Q: How does a binder grip a surface where arginines and acidic side chains lie among tryptophan, proline and leucine? That is the problem at this site on ribosomal RNA small subunit methyltransferase D from Xanthomonadaceae.

The target is: MNPRPPGTVRIIAGQLRGSKLPVPDRPGLRPTSDRVRETLFNWLQPKLAGARVLDLFAGTGALGFEAASRGAALVRLVERDPGLAQGLRDSAARLKAAAVAVDTADALTWLQRAPDQAFDLVFLDPPFEAGLWAAAAAALGPWLAPGAWIYVESPQNVVPSLPPGWLPHREGRTREVRYALLRAEGGPLPESAATLQAESTPQGD

The starting minibinder, of 76 residues, is: MLSREEIRALYNYLSAEHKKYNREVQERIDEQIEEAEAEGRDDYEEYEKIYEEFADNINILSIMEDIIFALYRALR

Here is the predicted structure of the unmutated complex.
Amino acid sequence: MNPRPPGTVRIIAGQLRGSKLPVPDRPGLRPTSDRVRETLFNWLQPKLAGARVLDLFAGTGALGFEAASRGAALVRLVERDPGLAQGLRDSAARLKAAAVAVDTADALTWLQRAPDQAFDLVFLDPPFEAGLWAAAAAALGPWLAPGAWIYVESPQNVVPSLPPGWLPHREGRTREVRYALLRAEGGPLPESAATLQAESTPQGD
Amino acid sequence: MLSREEIRALYNYLSAEHKKYNREVQERIDEQIEEAEAEGRDDYEEYEKIYEEFADNINILSIMEDIIFALYRALR
Repeated sequence: MNPRPPGTVRIIAGQLRGSKLPVPDRPGLRPTSDRVRETLFNWLQPKLAGARVLDLFAGTGALGFEAASRGAALVRLVERDPGLAQGLRDSAARLKAAAVAVDTADALTWLQRAPDQAFDLVFLDPPFEAGLWAAAAAALGPWLAPGAWIYVESPQNVVPSLPPGWLPHREGRTREVRYALLRAEGGPLPESAATLQAESTPQGD
Repeated sequence: MLSREEIRALYNYLSAEHKKYNREVQERIDEQIEEAEAEGRDDYEEYEKIYEEFADNINILSIMEDIIFALYRALR
């Protein structure tokens, strides 16, 4: 039985604007929607120039290539499927995306290596199977630059268990997914500084 | 040089203002996106056009985030 022809996903803006990435017919392979990618990369626009980016579950590369297009200095794509990983390398060569490097590896195994660089921005968008968010998040710490940003995408009704030092700054949702941009800020502050949730007036001095 | 108490007050104030401003900006963006989607304009070109109207707001929010992080680090 012949597989369906692959679809494509389009790089939205930046130096590679309009370029297409193949979306092979694979179980569980879902590129982030146009709306979500546009929202995310507008949130990230002030943060991308010169950033070191990790796309830990690269898939089609839609997030990582968009970051490269918008000025990231380094984009590391991690992908366990050798066919998808080769597709990512082919796309990087075709688009002359010099910032992009591809590792063919299982994400959790990749994270167990001794860190050899720090990342300013991490895309944490695993296949929507249970358990991968918590395990990947727990292992990411040694790879994060101070104040690193983490994008987390999950099914609409799943709130992943994430380290308490990852503080949410932005969030959104569609009918299908929820997503958030968090900053790795560390543990809790003294009680008065840690009261961030209310819309109350600031504490008096 | 600011005291620790003054730094904590600024951190709390800016954190609250950021949360409020971010919500207000995103609500306005969401309204325009919902309006466009109701009219069948649901592609990346339309979303980019909407977000371009808020580029200054998003940049201000990013600046606030950096200041908040610096204050957080000073309190640790």

A: It has to pair charges and cover nonpolar patches at once, here with two helices. Every structure and binding outcome that follows is computed rather than measured.

Q: What does changing binder tyrosine 11 to tryptophan do?

A: Tyr11, in the first helix, has no steady target contact. The replacement is predicted to be harmless, and the start remains the template, the best design so far. Trp11 only grazes target Leu196, probably too little to matter.

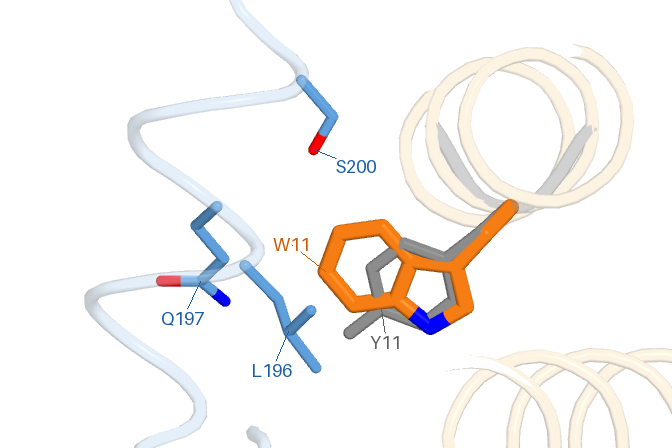
Tyrosine 11 to tryptophan, with the old side chain gray, the new one orange, and target Leu196, Gln197 and Ser200 blue. Each close-up shows one of several predicted models, with close polar atoms joined by dashes; the text goes by what most predictions agree on, which may be fewer bonds.

Q: And asparagine 59 to histidine?

A: Asn59, in the second helix, brushes target Pro46. The design ranks about level, so the template stays. The pose shifts and His59 finds no lasting partner, suggesting that the touch contributes little.

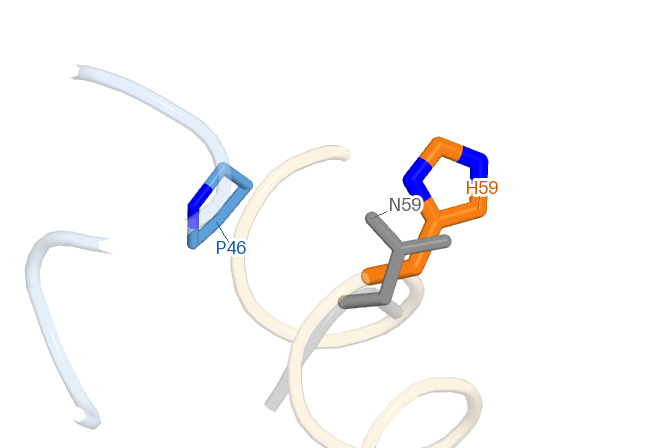
Asparagine 59 to histidine, near target Pro46.

Q: What about arginine 23 to asparagine, glutamate 48 to histidine and leucine 61 to isoleucine?

A: Arg23 has no steady partner, Glu48 forms a salt bridge with target Arg17, and Leu61 rests on target Arg170. The design ranks higher and becomes the template. In a shifted pose, Asn23 stays free, His48 hydrogen-bonds to target Glu38, and Ile61 hardly reaches Arg170. Binder Asn22 gains a hydrogen bond to the target's His169 backbone, and binder Arg73 pairs with target Glu185. These links may explain the gain, but no single replacement can be credited.

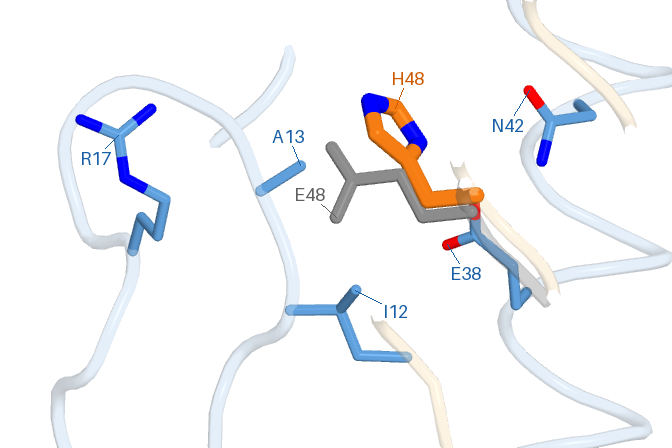
Glutamate 48 to histidine, with target Arg17, Glu38 and Asn42.

Q: Glutamine 26 to glutamate, isoleucine 58 to phenylalanine and phenylalanine 69 to tyrosine?

A: Gln26 grazes target Trp43, Ile58 lies on target Pro46, and Phe69 covers target Pro146, Gly147, Arg183 and Glu185. The design is predicted to bind more weakly. Glu26 still grazes Trp43, Phe58 moves onto target Asn42 and Trp43, and Tyr69 bonds to the Gly147 backbone. The links just gained by binder Asn22 and Arg73 disappear, perhaps because the larger side chains disturb the fit.

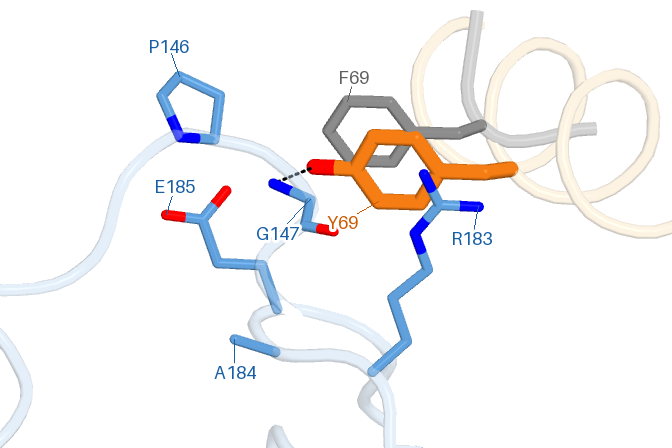
Phenylalanine 69 to tyrosine, with target Gly147, Arg183 and Glu185.

Q: Glutamate 34 to aspartate, histidine 48 to glutamate and tyrosine 51 to aspartate?

A: Binder Glu34 has no stable contact, His48 bonds to target Glu38, and Tyr51 lies against target Thr39 and Asn42. This design is superior by the score and is carried forward. The binder resettles, its Asp34 and Asp30 both pairing with target Arg35, while Glu48 regains target Arg17. These salt bridges plausibly outweigh placing Asp51 near the like charge of Glu38.

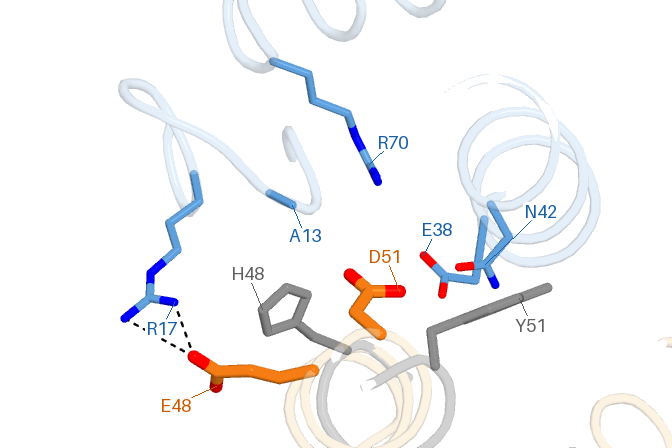
Tyrosine 51 to aspartate and histidine 48 to glutamate, with target Arg17, Glu38, Asn42 and Arg70.

Q: How does isoleucine 61 to leucine fare alone?

A: Ile61 only skims target Arg170. The replacement is predicted to be helpful and enters the template. Leu61 packs against that arginine, so branching farther from the backbone seems to suit this spot. The earlier gain with isoleucine probably comes from its companions.

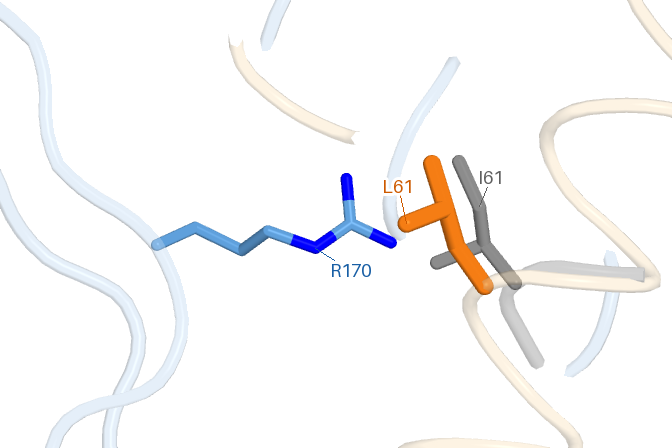
Isoleucine 61 to leucine, beside target Arg170.

Q: Aspartate 34 to glutamate, tyrosine 47 to glutamate and glutamate 65 to methionine?

A: Binder Asp34 pairs with target Arg35, and Tyr47 covers target Ile12, Asp34 and Glu38. Glu65 bridges target Lys47 and Arg170 while lying against Trp149 and His169. The design ranks far lower, and no reliable pose emerges. Methionine cannot form salt bridges, and Glu47 would face acidic residues, so either could be responsible.

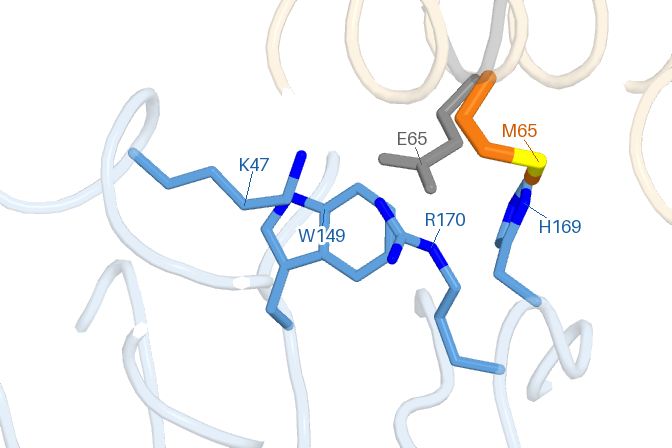
Glutamate 65 to methionine, overlaid on the template's pose with target Lys47, Trp149, His169 and Arg170.

Q: Glutamine 26 to asparagine, glutamate 48 to aspartate and glutamate 65 to aspartate?

A: Gln26 now hydrogen-bonds to target Trp43, Glu48 pairs with target Arg17, and Glu65 with target Lys47 and Arg170. The design is predicted to bind worse. All those links survive, although binder Ile58 loses touch with Trp43. Shorter side chains may strain the geometry, but the contacts give no clear explanation.

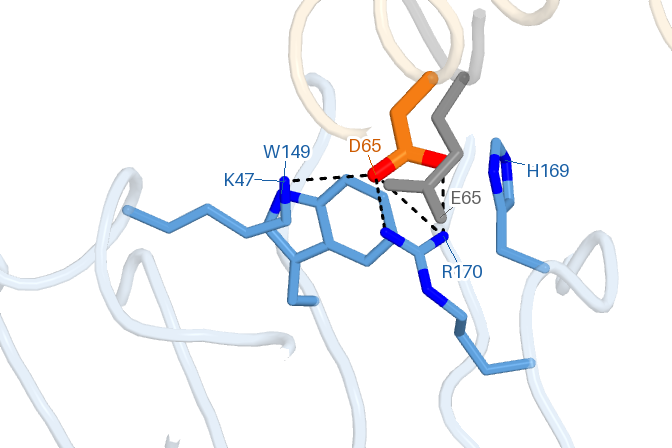
Glutamate 65 to aspartate, with target Lys47, Trp149, His169 and Arg170.

Q: Tyrosine 11 to phenylalanine, glutamine 26 to leucine and glutamate 65 to alanine?

A: Tyr11 brushes target Leu167, Gln26 bonds to target Trp43, and Glu65 holds target Lys47 and Arg170. The design is far inferior by the score and cannot be placed with confidence. Alanine lacks both the charge and the reach of glutamate, a likely cause, though Leu26 also gives up a hydrogen-bonding group.

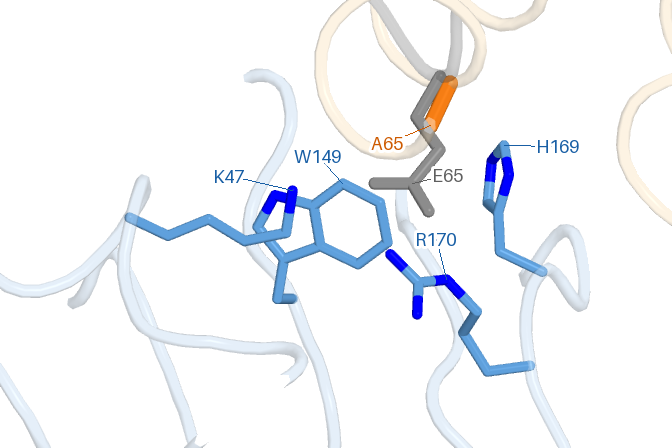
Glutamate 65 to alanine, overlaid on the template's pose with target Lys47, Trp149, His169 and Arg170.

Q: What of glutamine 26 to glutamate by itself?

A: Gln26 has its hydrogen bond to target Trp43. The replacement is predicted to be harmless, leaving the template as it is. Glu26 keeps the bond, presumably because either side chain can accept it from the indole, and leans on the ring as binder Ile58 leaves it.

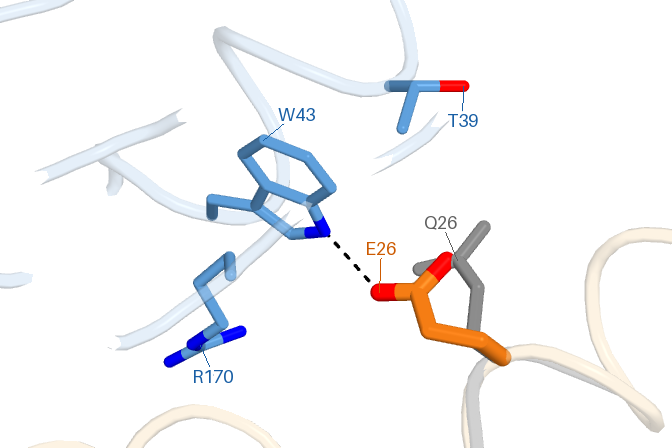
Glutamine 26 to glutamate, with target Thr39, Trp43 and Arg170.

Q: Tyrosine 11 to methionine with glutamate 37 to tryptophan?

A: Tyr11 lightly touches target Leu167, and Glu37 pairs with target Arg35. The design is predicted to bind far more weakly, with no trustworthy pose. A bulky indole may fit poorly near Arg35, but its effect cannot be separated from that of Met11.

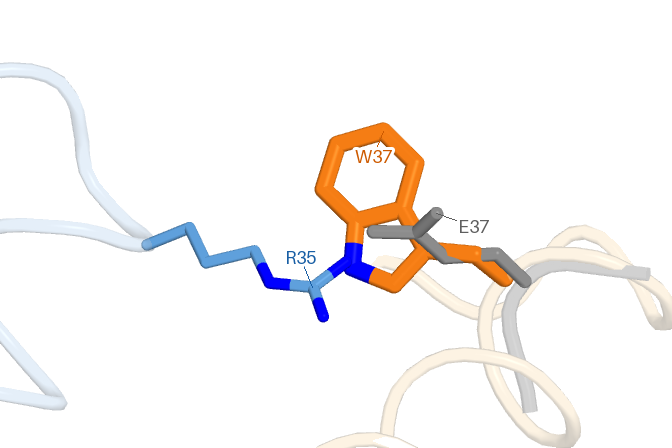
Glutamate 37 to tryptophan, overlaid on the template's pose with target Arg35.

Q: Glutamine 26 to serine with leucine 61 to tyrosine?

A: Gln26 bonds to target Trp43, and Leu61 sits against target Arg170. The design ranks far lower. Ser26 merely grazes target Glu171, while Tyr61 hydrogen-bonds to target His169 and Arg170. The binder shifts, its Asp30 losing target Arg35 and its Tyr44 losing target Arg10 and Ile12. New local bonds apparently come at the expense of distant contacts.

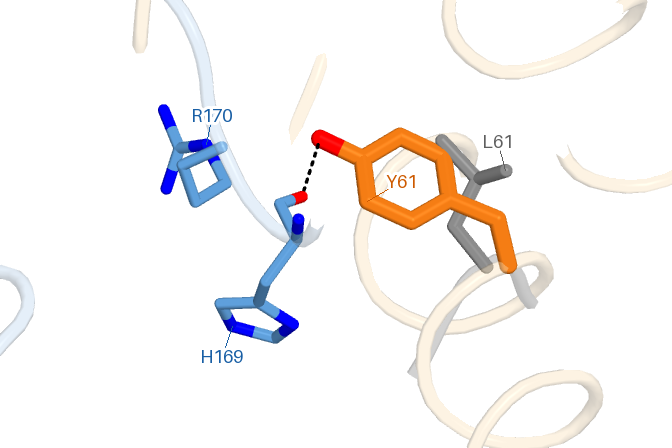
Leucine 61 to tyrosine, with target His169 and Arg170.

Q: Glutamate 65 to tyrosine with aspartate 66 to methionine?

A: Glu65 pairs with target Lys47 and Arg170, and Asp66 with target Arg183. Together the replacements are predicted to be very harmful, and the pose is uncertain. Removing both acids probably leaves this basic patch without countercharges.

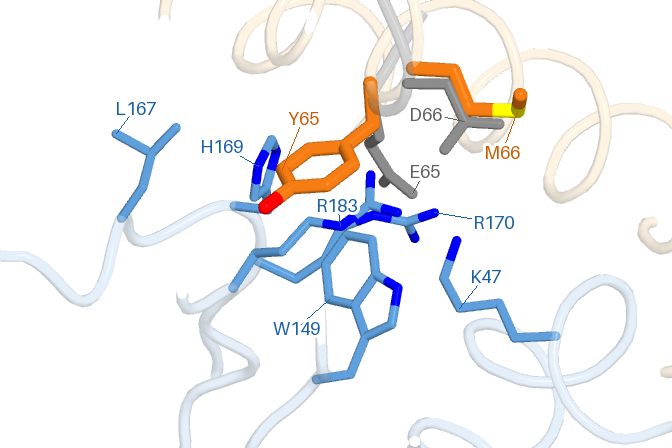
Glutamate 65 to tyrosine and aspartate 66 to methionine, overlaid on the template's pose with target Lys47, Arg170 and Arg183.

Q: Histidine 18 to glutamine, asparagine 22 to aspartate and tyrosine 44 to glutamate?

A: His18 touches target His169, Asn22 bonds to target Arg170, and Tyr44 covers target Arg10 and Ile12 while bonding to target Asp34. The design is inferior by the score. In an altered pose, Gln18 loses contact, Asp22 pairs with Arg170 and Glu44 with Arg10, but binder Glu65 loses target Lys47. Added salt bridges seemingly fail to repay what is displaced.

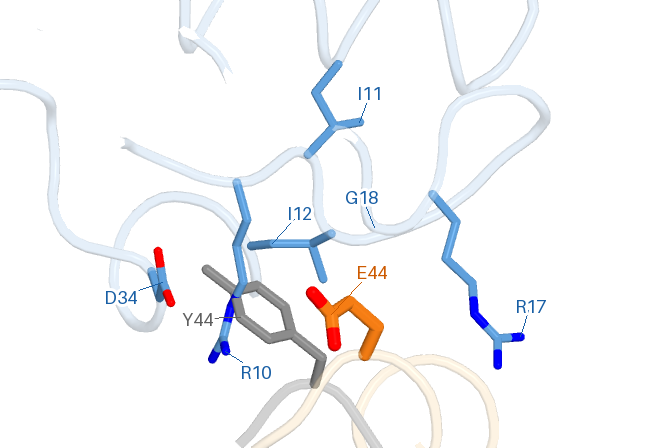
Tyrosine 44 to glutamate, with target Arg10, Ile12, Arg17 and Asp34.

Q: And aspartate 51 to glutamine?

A: In the current template, Asp51 sits near target Glu38, hydrogen-bonds to target Asn42 and forms a salt bridge with target Arg70. The design is predicted to bind far worse. Gln51 hydrogen-bonds to target Gln45 and Arg70 but carries no charge. The salt bridge and the Asn42 bond appear to be worth more than relief from Glu38.

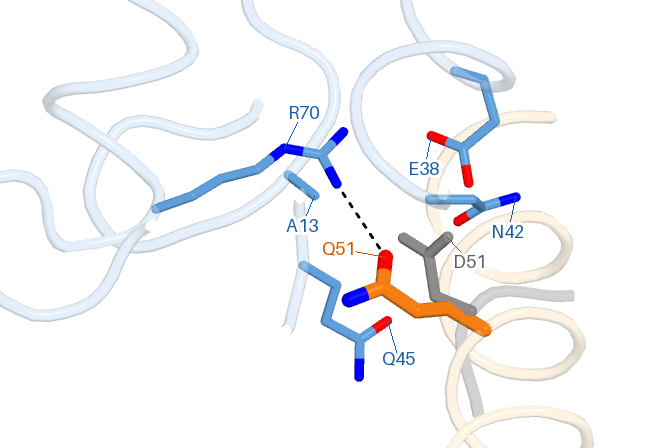
Aspartate 51 to glutamine, with target Glu38, Asn42, Gln45 and Arg70.

Q: Tyrosine 47 to histidine, serine 62 to aspartate and glutamate 65 to threonine?

A: Tyr47 covers target Ile12, Asp34 and Glu38, Ser62 meets target Pro46 and Lys47, and Glu65 bridges target Lys47 and Arg170. The design ranks far lower. The pose moves, His47 disengages, Thr65 keeps only target His169, and binder Asp51 loses target Asn42 and Arg70. Asp62 picks up Arg170, but an acid there apparently cannot offset these losses.

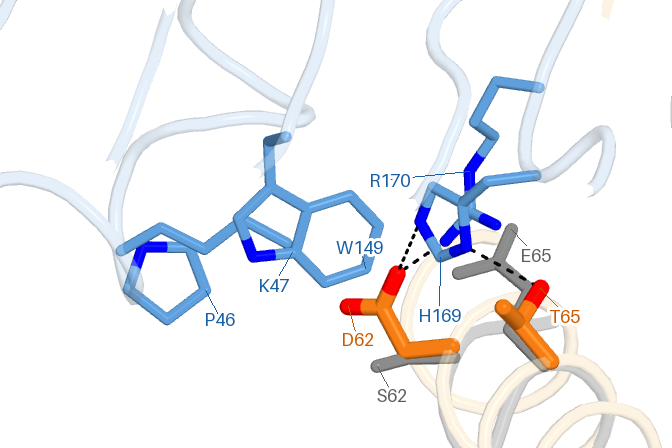
Glutamate 65 to threonine and serine 62 to aspartate, with target Pro46, Lys47, His169 and Arg170.

Q: Alanine 9 to glutamate with aspartate 43 to glutamate?

A: Neither original residue steadily touches the target. The design is predicted to bind more tightly and becomes the template. Glu9 remains free, and Glu43 approaches the like charge of target Asp34. As the pose shifts, binder Asp51 gains a backbone hydrogen bond with target Gln45, and binder Glu37 loses target Arg35. These contacts do not explain the improvement.

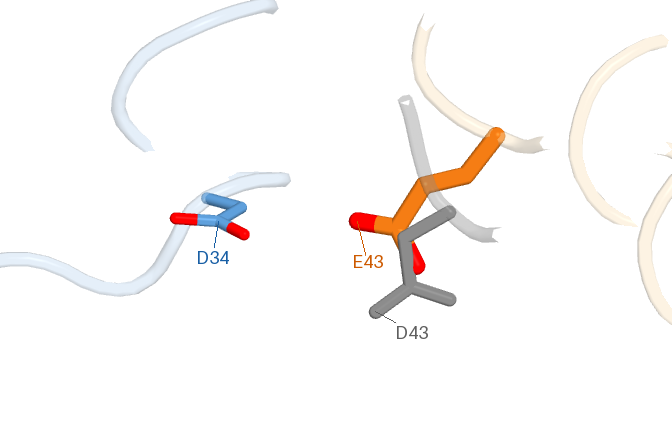
Aspartate 43 to glutamate, near target Asp34.

Q: Aspartate 51 to tyrosine with phenylalanine 69 to tyrosine?

A: Asp51 engages target Asn42, Gln45 and Arg70, and Phe69 lies on target Gly147, Arg183 and Glu185. The design is predicted to bind much more weakly. With the binder repositioned, Tyr51 rests on target Glu38, Thr39 and Asn42, while Tyr69 keeps its neighbours and bonds to the Gly147 backbone. Losing the Arg70 salt bridge is the likely cost, as with glutamine, though Tyr69 may contribute.

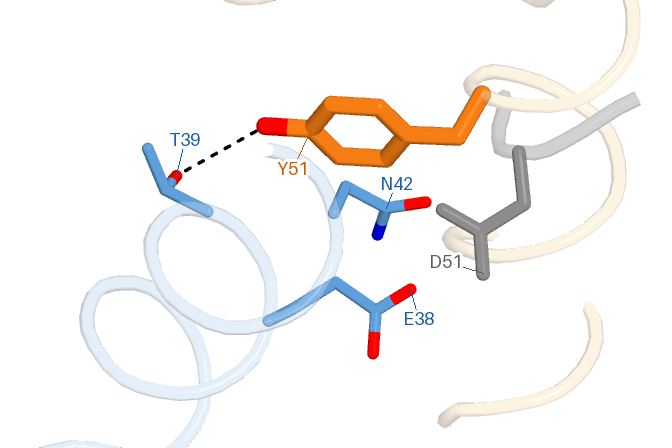
Aspartate 51 to tyrosine, with target Glu38, Thr39 and Asn42.

Q: Which design ranks highest overall?

A: The template with binder Glu9, Asn23, Asp34, Glu43 and Asp51, in which Glu48 and Leu61 are as at the start. It ranks far higher than the starting design, and its interface is confidently predicted.

Its sequence is: MLSREEIRELYNYLSAEHKKYNNEVQERIDEQIDEAEAEGRDEYEEYEKIDEEFADNINILSIMEDIIFALYRALR

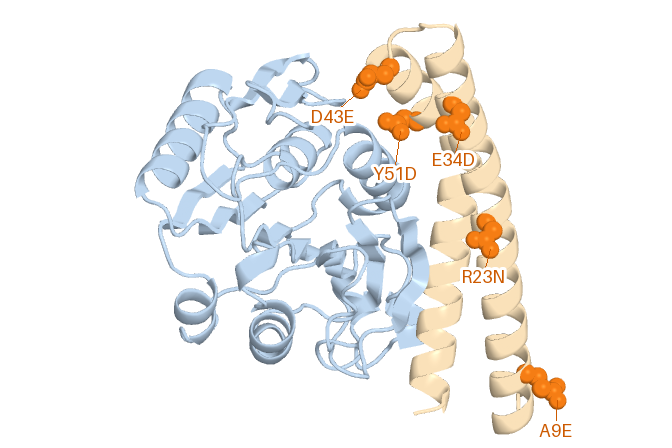
The whole complex, target pale blue and binder pale orange, with side chains that differ from the start as orange spheres.

Q: What does this target want from a binder?

A: The predictions favor acids facing its basic residues: Asp51 at target Arg70, Glu65 between target Lys47 and Arg170, Asp30 and Asp34 at target Arg35, Glu48 at target Arg17, and Asp66 at target Arg183. For packing, they favor Leu61 on target Arg170, the rings of Tyr44 and Tyr47 over target Ile12, and Phe69 by target Gly147. Either glutamine or glutamate at binder position 26 suits target Trp43. Single replacements support Asp51 and Leu61, while most other preferences rest on grouped replacements or contacts alone.

The predictions argue against removing the charge at binder position 51 or 65, and more tentatively against shortening Glu65 or putting large rings at 37 or 61. Extra polar bonds are not favored when the binder must give up established contacts to make them.